# Mutating a minibinder against N-acetyldiaminobutyrate dehydratase

Target, N-acetyldiaminobutyrate dehydratase from Actinomycetes: MTAISITRAEDVERLWINPEQEYSHRVVTTKRQGSQALSFHVTTYAPGFTASVDGDGVHEVVMYCTHGSAQVTTEDGVRREMSPGAAIYLPLEFHYDLEIGPDGMTVAVACNPPKE

Starting binder, 70 residues: MSPAARKAAMKATRKLKWKVNRALVAGKTDAEIEAMVREHVQRHGLPEKVFEQNMAAVVRYRADPDGHFR

Modelled complex:
């Protein structure tokens, strides 16, 4: 059954993506609400976390920064900042290097197709 | 191995992972995926470890498709 619902991220269990460094609250998913096209997550990064990030070839993603900051370096060497109000569009195939700022970073994430 | 060759190998390895993920979602058989992975690994001169890692990912997907894309 699919109905209108309001869910707070703080009421959703943490899913650790990278232990101690990155977790997500998967607020809207196929399993939770029966979403057909999108999932929506709130992801939190620990201060100073660094990683190389690859797309999976299947999911299209937008991340919107609500708190903190990060530096994103694409393969062409261009370094750009994520800060509150910035949105990064992630196509199916991508690679970037990530450096999380001293206050960590929180992003709202839209994902197609939906995660579970 | 040169820095340029290492970078090319990394890019080819990334491309393979994407191809495998798309093949899994498209419903290709394990045999079809294995043949594709072998051809790609051979064509780009990638280590056997890359073949093994991709076939292990296929096994994980078959067991838990949702967990594969965490």
């Amino acid at each position: 059954m699919t109905a209108i619902s309001i869910t707070r991220a703080e009421d959703v269990e943490r899913l650790w993506i990278n232990p101690e460094q990155e977790y997500s609250h998967r607020v809207v998913t196929t399993k939770r609400q029966g979403s057909q096209a999108l999932s929506f997550h709130v992801t939190t990064y620990a201060p100073g976390f660094t990683a190389s990030v690859d797309g999976d070839g299947v999911h299209e993603v937008v991340m919107y920064c609500t708190h903190g900051s990060a530096q994103v370096t694409t393969e062409d060497g261009v370094r750009r900042e994520m800060s509150p109000g910035a949105a990064i569009y992630l196509p199916l195939e991508f690679h970037y290097d990530l450096e999380i700022g001293p206050d960590g970073m929180t992003v709202a994430v839209a994902c197609n197709p939906p995660k579970e | 191995m040169s820095p340029a060759a290492r970078k090319a190998a990394m890019k080819a390895t990334r491309k393979l992972k994407w191809k495998v993920n798309r093949a899994l979602v498209a419903g290709k058989t394990d045999a079809e995926i294995e043949a594709m992975v072998r051809e790609h690994v051979q064509r780009h001169g990638l280590p056997e470890k890359v073949f093994e890692q991709n076939m292990a990912a296929v096994v994980r997907y078959r067991a838990d498709p949702d967990g594969h894309f965490r």

The site was a largely acidic patch of target loops and strands, centred on Asp54 to His59 and Glu93 to His95. From binder helix 1, Arg14, Lys15 and Arg22 formed salt bridges to it, while Trp18, Asn21 and Val25 lay along the target's Gly55 to Val58 stretch. Binder helix 4 brought Asp66 and Phe69 up to the target's C-terminus.

All structures and effects on binding described here were computational predictions, not measurements.

## Variant 1: Phe69Ser

Binder Phe69 rested against target Asp56, Val58 and His59, and its backbone hydrogen-bonded to target Lys115. Serine here was predicted to make the design bind far worse. No reliable bound pose emerged, possibly because so small a side chain could not cover the surface under the ring.

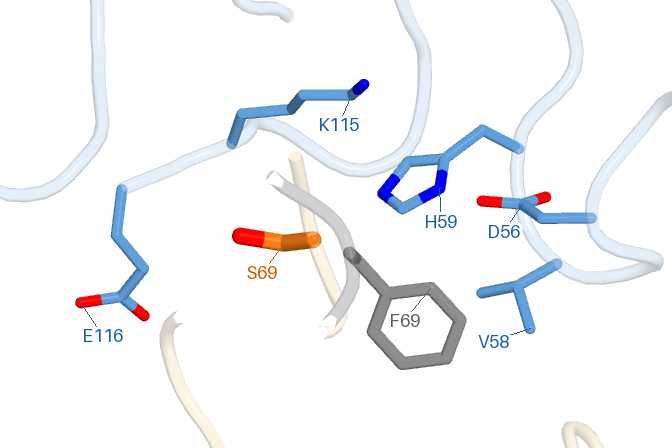
Phe69Ser, with the old side chain gray, the new one orange, and target Asp56, Val58, His59, Lys115 and Glu116 blue. Here and below, any dashes link polar atoms that lie close in one sampled model; a bond that most other predictions lack is treated as absent in the text.

## Variant 2: Phe69Glu

Glutamate replaced the same ring beside target Asp56, Val58 and His59. The mutation was expected to lower affinity sharply. The binder could not be placed with confidence; a carboxylate probably both sacrificed nonpolar packing and repelled target Asp56.

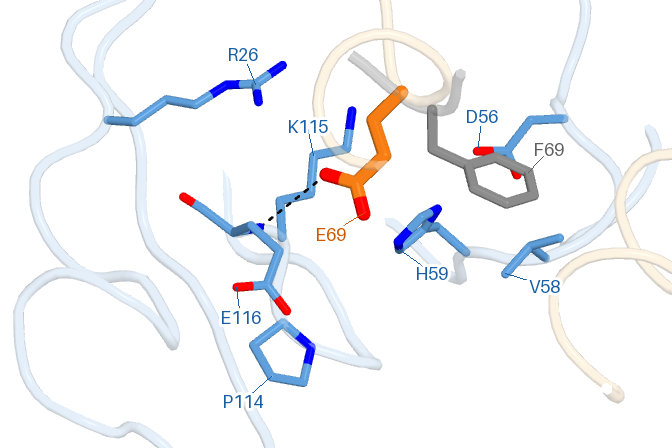
Phe69Glu among target residues including Arg26, Asp56, Val58, His59 and Lys115.

## Variant 3: Trp18Asn

Trp18, in binder helix 1, hydrogen-bonded to the backbone of target Gly55 and lay against Asp56, Gly57, Glu93 and Phe94. Computationally, the asparagine variant bound comparably to the reference, which remained the starting design. Asn18 still touched target Asp56, Gly57 and Glu93, and a new hydrogen bond to the Gly57 backbone may have offset the loss of the ring.

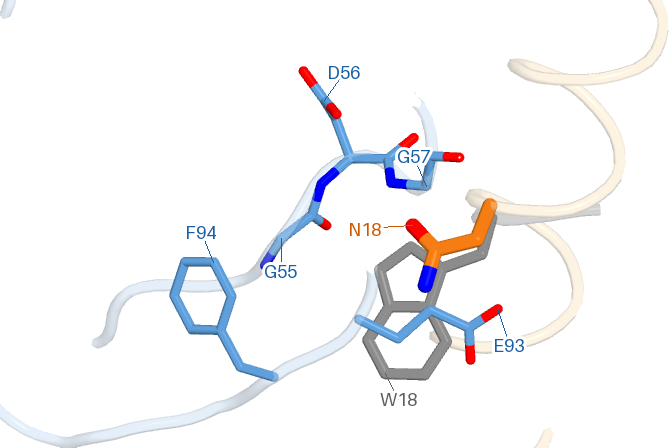
Trp18Asn with target Gly55, Asp56, Gly57, Glu93 and Phe94.

## Variant 4: Asn21Leu and Phe69Trp

Binder Asn21 hydrogen-bonded to the backbone of target Asp56, a residue that binder Phe69 also touched. Leucine at 21 together with tryptophan at 69 made predicted binding far worse, and the pose became uncertain. Leucine's side chain cannot hydrogen-bond and tryptophan is bulkier than phenylalanine, so either could have been responsible.

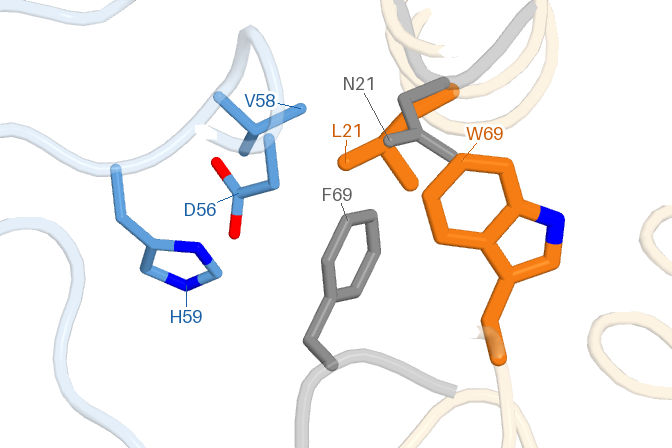
Phe69Trp and Asn21Leu laid onto the reference pose, with target Asp56, Val58 and His59.

## Variant 5: Phe69Arg

Arginine took the place of the binder ring lying on target Asp56, Val58 and His59. A large drop in affinity was expected, and no dependable pose was found. Despite the acidic neighbourhood, a flexible cation apparently could not stand in for a flat, nonpolar ring.

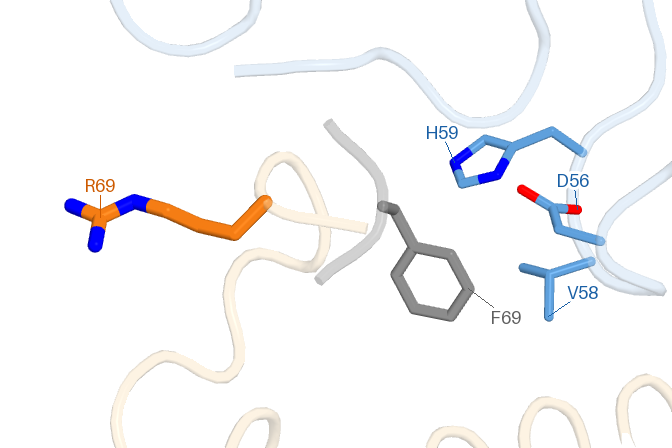
Phe69Arg laid onto the reference pose, beside target Asp56, Val58 and His59.

## Variant 6: Arg14Tyr

Arg14, in binder helix 1, formed salt bridges with target Asp54 and Glu75 and leaned on His95. In the calculation, the tyrosine variant bound much less favorably than the reference and had no settled pose. A neutral ring cannot form salt bridges, which likely explained the loss.

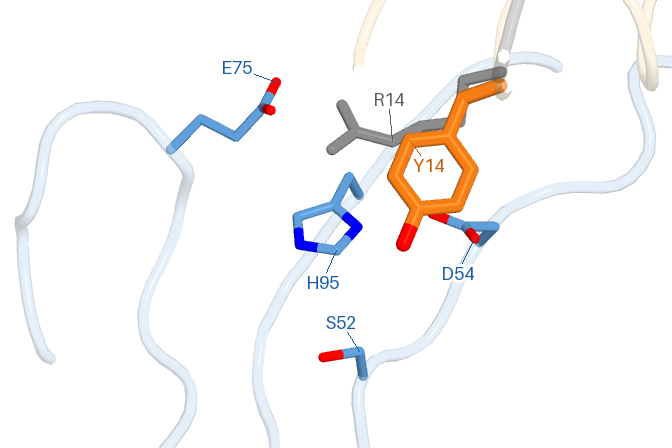
Arg14Tyr laid onto the reference pose, with target Ser52, Asp54, Glu75 and His95.

## Variant 7: Trp18Tyr

Tyrosine replaced binder Trp18, which spanned the target's Gly55 and Glu93 loops. The mutation was predicted to make the design bind better, and this variant became the reference. Tyr18 lay against target Gly55, Asp56, Gly57 and Glu93, and hydrogen-bonded to the backbone of Phe94 instead of Gly55. Tyrosine may have suited the spot because its ring covered the glycine-rich loop while its hydroxyl could reach the backbone of the other.

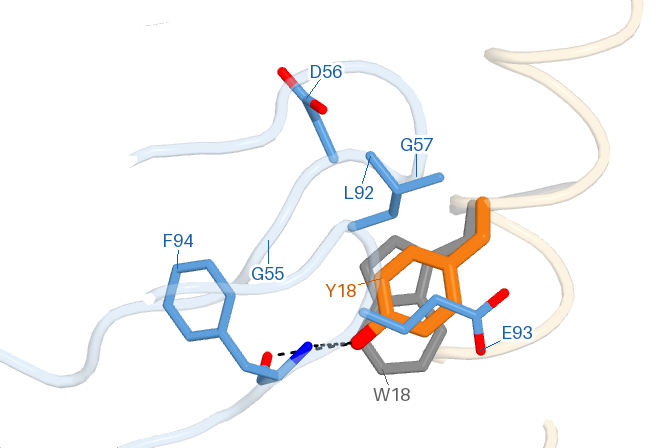
Trp18Tyr with target Gly55, Asp56, Gly57, Leu92, Glu93 and Phe94.

## Variant 8: Lys11Asn and Phe69Leu

Lys11, in binder helix 1, only grazed target Glu75, whereas binder Phe69 covered target Asp56, Val58 and His59. Changing them to asparagine and leucine was expected to lower affinity. Asn11 made no lasting contact, and Leu69 kept target Asp56 and Val58 but lost His59 and Lys115.

Elsewhere, binder Asn21 gained packing against target Asp56, but binder Tyr18 lost its bond to target Phe94 and binder Arg70 left target Leu15. Leucine may have filled the ring's place only partly, though the two mutations were not separated.

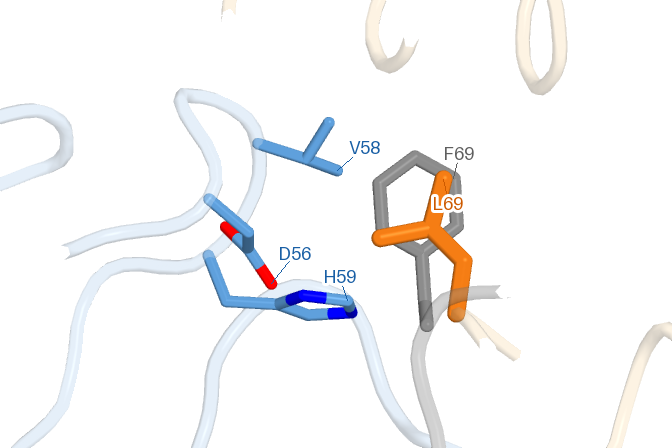
Phe69Leu with target Asp56, Val58 and His59.

## Variant 9: Asn21Tyr

Binder Asn21, hydrogen-bonded to the backbone of target Asp56, became tyrosine. The modelled variant compared very unfavorably with the reference and yielded no trustworthy pose. A short amide probably fitted against this loop where a long aromatic side chain could not.

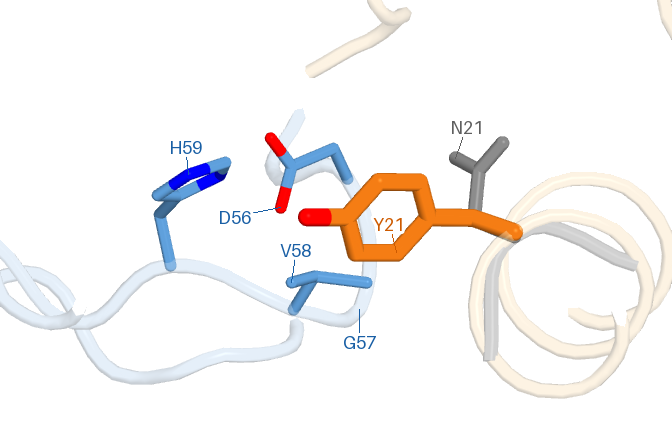
Asn21Tyr laid onto the reference pose, with target Asp56, Gly57, Val58 and His59.

## Variant 10: Phe69Trp

Tryptophan, this time as a single mutation, replaced binder Phe69 over target Asp56, Val58 and His59. Predicted binding became far worse, with no clear placement of the binder. Aromatic character was evidently not enough, and the larger indole may have been the wrong shape for this surface.

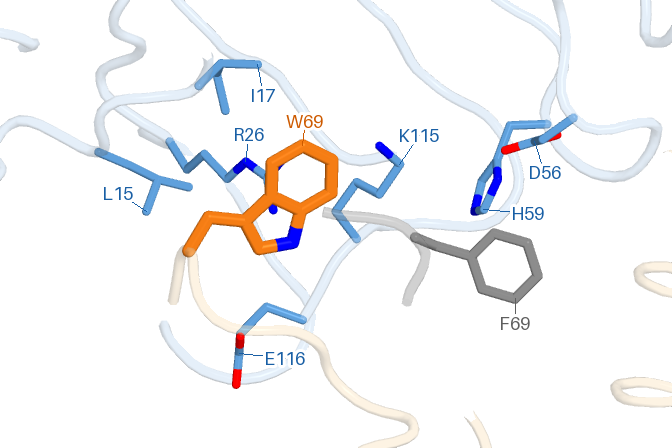
Phe69Trp laid onto the reference pose, near target Leu15, Ile17, Arg26, Asp56, His59, Lys115 and Glu116.

## Variant 11: Val37Ala and Asp66Glu

Val37, in binder helix 2, had no stable contact with the target, and Asp66, in helix 4, sat near the like charge of target Glu116. Alanine at 37 with glutamate at 66 was expected to raise affinity, and both were carried forward in the new reference.

Ala37 stayed off the interface. Glu66 formed a salt bridge with target Lys31 and touched Glu116, although the like charges remained close. These contacts did not establish which mutation brought the gain.

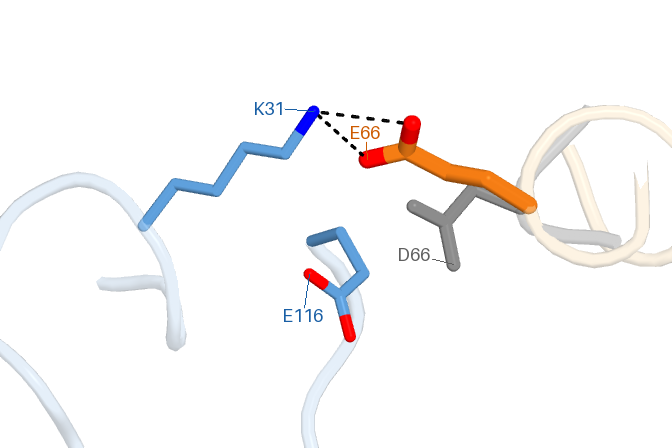
Asp66Glu with target Lys31 and Glu116.

## Variant 12: His68Phe

His68, in binder helix 4, made no persistent target contact. Computationally, the phenylalanine variant bound much like the reference, and it was not kept. Phe68 found no partner either, so the added nonpolar surface presumably went unused.

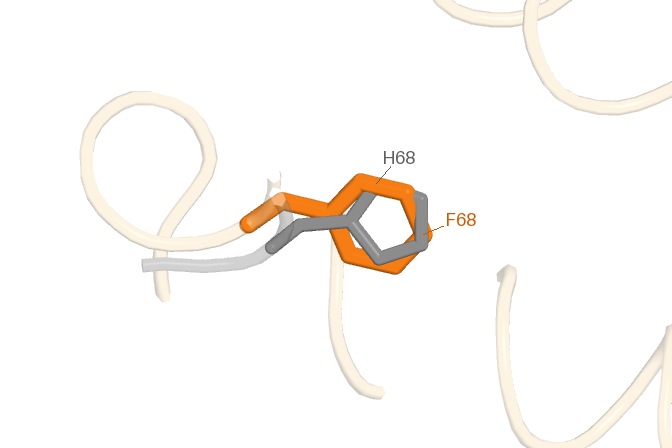
His68Phe, with no target residue close enough to draw.

## Variant 13: Gln53Glu

Gln53, in binder helix 3, lay off the interface. With glutamate there, the design was predicted to bind no differently, and the reference stood. Glu53 did not engage the target. A hydrogen bond from binder Lys17 to the backbone of target Gly55 disappeared, apparently at little cost.

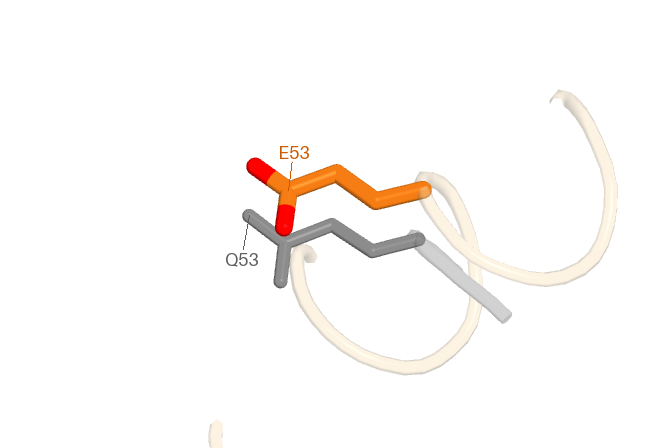
Gln53Glu, with no target residue within drawing range.

## Variant 14: Glu66Gly

Binder Glu66 paired with target Lys31 and rested against Glu116. Glycine was expected to leave affinity intact, and the reference kept glutamate. Gly66 only brushed target Glu116, while binder Phe69 gained contact with target Lys115. The salt bridge thus seemed dispensable, perhaps because removing the carboxylate also relieved repulsion.

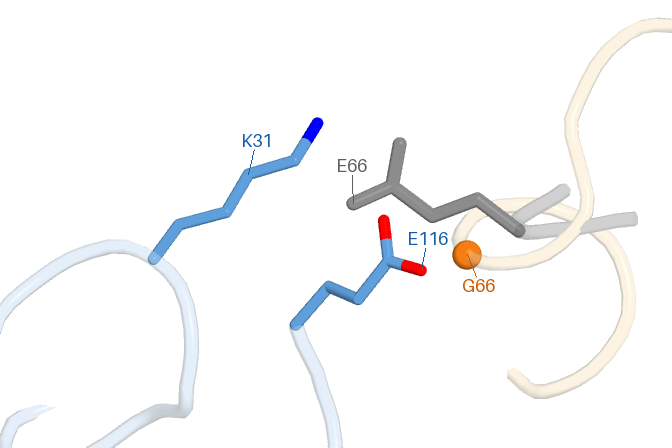
Glu66Gly with target Lys31 and Glu116.

## Variant 15: Phe69Arg

Arginine again replaced binder Phe69 on target Asp56, Val58 and His59, now in a binder carrying Tyr18, Ala37 and Glu66. Computed binding was far less favorable than for the reference, and the pose was unresolved. The retained mutations apparently had not eased the dependence on this ring.

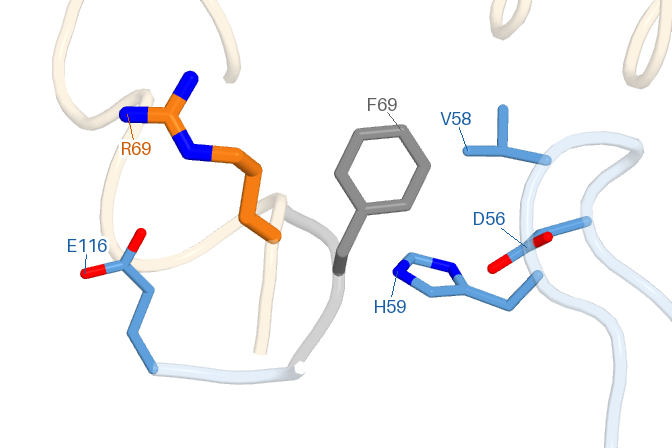
Phe69Arg laid onto the reference pose, with target Asp56, Val58, His59 and Glu116.

## Variant 16: Arg14Leu and Asn21Tyr

In the reference, binder Arg14 paired with target Glu75 and touched Asp54 and His95, while binder Asn21 bonded to the target's Asp56 backbone. Leucine at 14 and tyrosine at 21 were predicted to make binding far worse. No convincing complex formed, plausibly because two polar anchors were removed, although Asn21Tyr alone had been enough for a large loss.

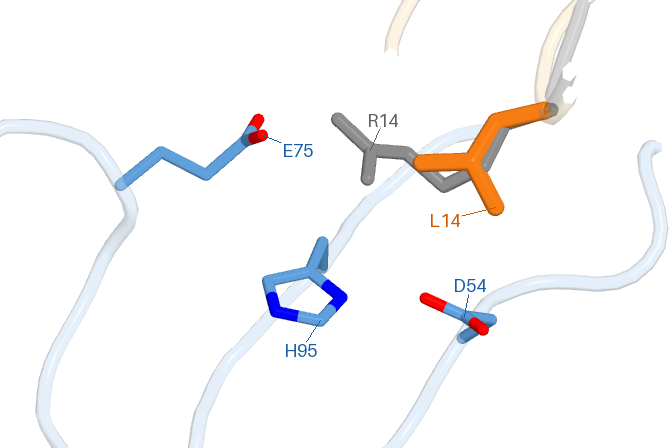
Arg14Leu laid onto the reference pose, with target Asp54, Glu75 and His95.

## Variant 17: Ala63Glu

Ala63, in binder helix 3, had no regular partner on the target. Glutamate was expected to leave affinity about the same and was not adopted. It gained no contact, so its charge probably lay too far from the site to matter.

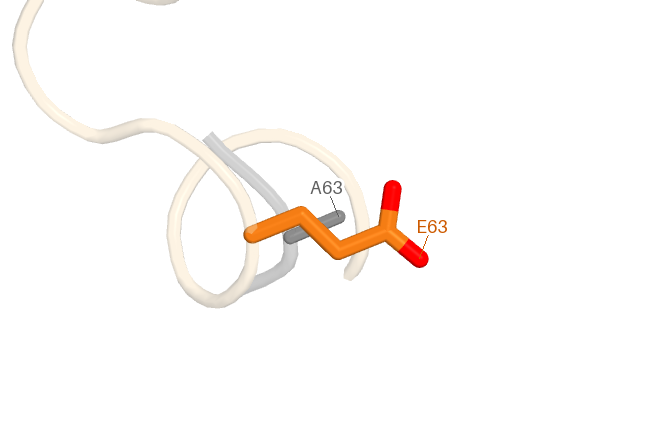
Ala63Glu, with no target residue near enough to show.

## Variant 18: Ala31Glu

Ala31, in binder helix 2, also sat outside the interface. The glutamate variant was modelled as binding comparably to the reference, which stayed unchanged. Glu31 remained clear of the target, and binder Arg70 picked up a contact with target Ile17 without evident benefit.

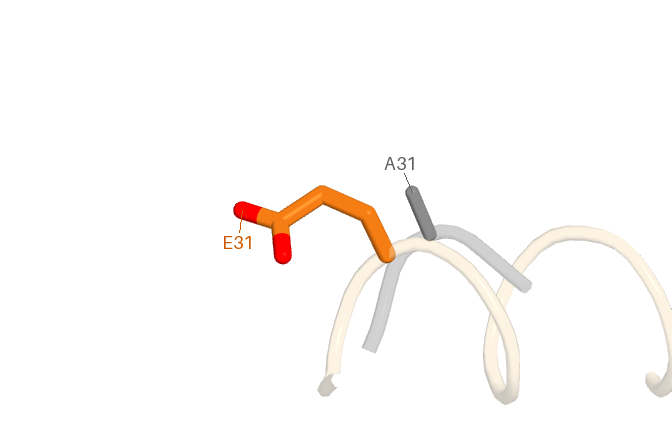
Ala31Glu, with no target residue close enough to appear.

## Variant 19: Lys28Ser and Glu66Asp

Lys28, in a binder loop, had no sustained target contact, while binder Glu66 met target Lys31 and Glu116. Serine at 28 with aspartate at 66 made no appreciable difference to predicted binding, and neither was kept. Ser28 stayed unengaged and Asp66 reproduced the glutamate's contacts, salt bridge included. Side-chain length at 66 therefore seemed unimportant, leaving the gain in variant 11 unexplained by contacts.

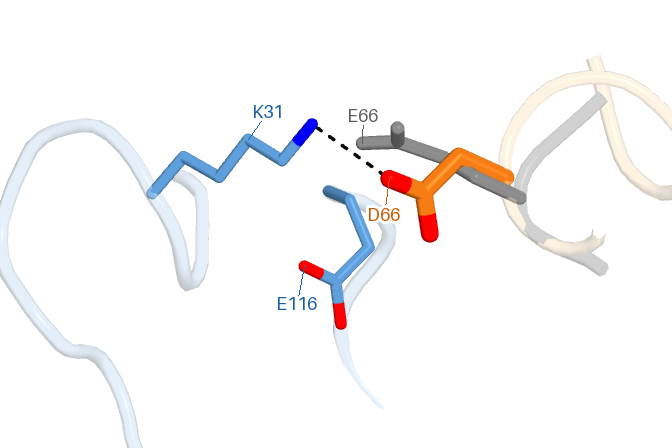
Glu66Asp with target Lys31 and Glu116.

## The final design

The best design was variant 11, which carried Trp18Tyr, Val37Ala and Asp66Glu. It had a confidently modelled interface and was predicted to bind better than the starting binder.

Final binder: MSPAARKAAMKATRKLKYKVNRALVAGKTDAEIEAMAREHVQRHGLPEKVFEQNMAAVVRYRADPEGHFR

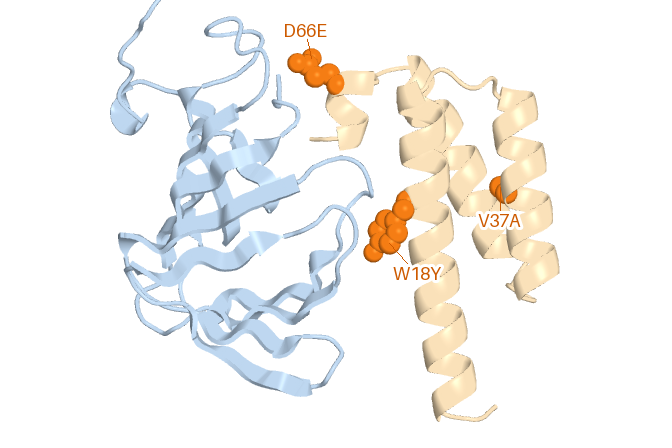
The whole final complex, with the target pale blue, the binder pale orange and the side chains that differ from the start as orange spheres.

## What the target wanted from a binder

The predictions favored an interface carried by binder positions 14, 18, 21 and 69. In helix 1, that meant a positively charged arginine at 14 facing target Asp54 and Glu75, and a compact, hydrogen-bonding asparagine at 21 against the target's Asp56 backbone. Position 18 was more tolerant but did best with tyrosine, which combined ring packing with a bond to the target's Phe94 backbone. In helix 4, position 69 called for phenylalanine over target Asp56, Val58 and His59.

Binder Lys15 and Arg22 paired with target Glu93, and binder Val25 met target Val58, but none was varied. Position 66 accepted either acid or glycine, and single mutations away from the interface changed little. The choices to avoid, by these predictions, were a neutral side chain at 14, a bulky one at 21, and a small, charged or larger replacement for the phenyl ring at 69.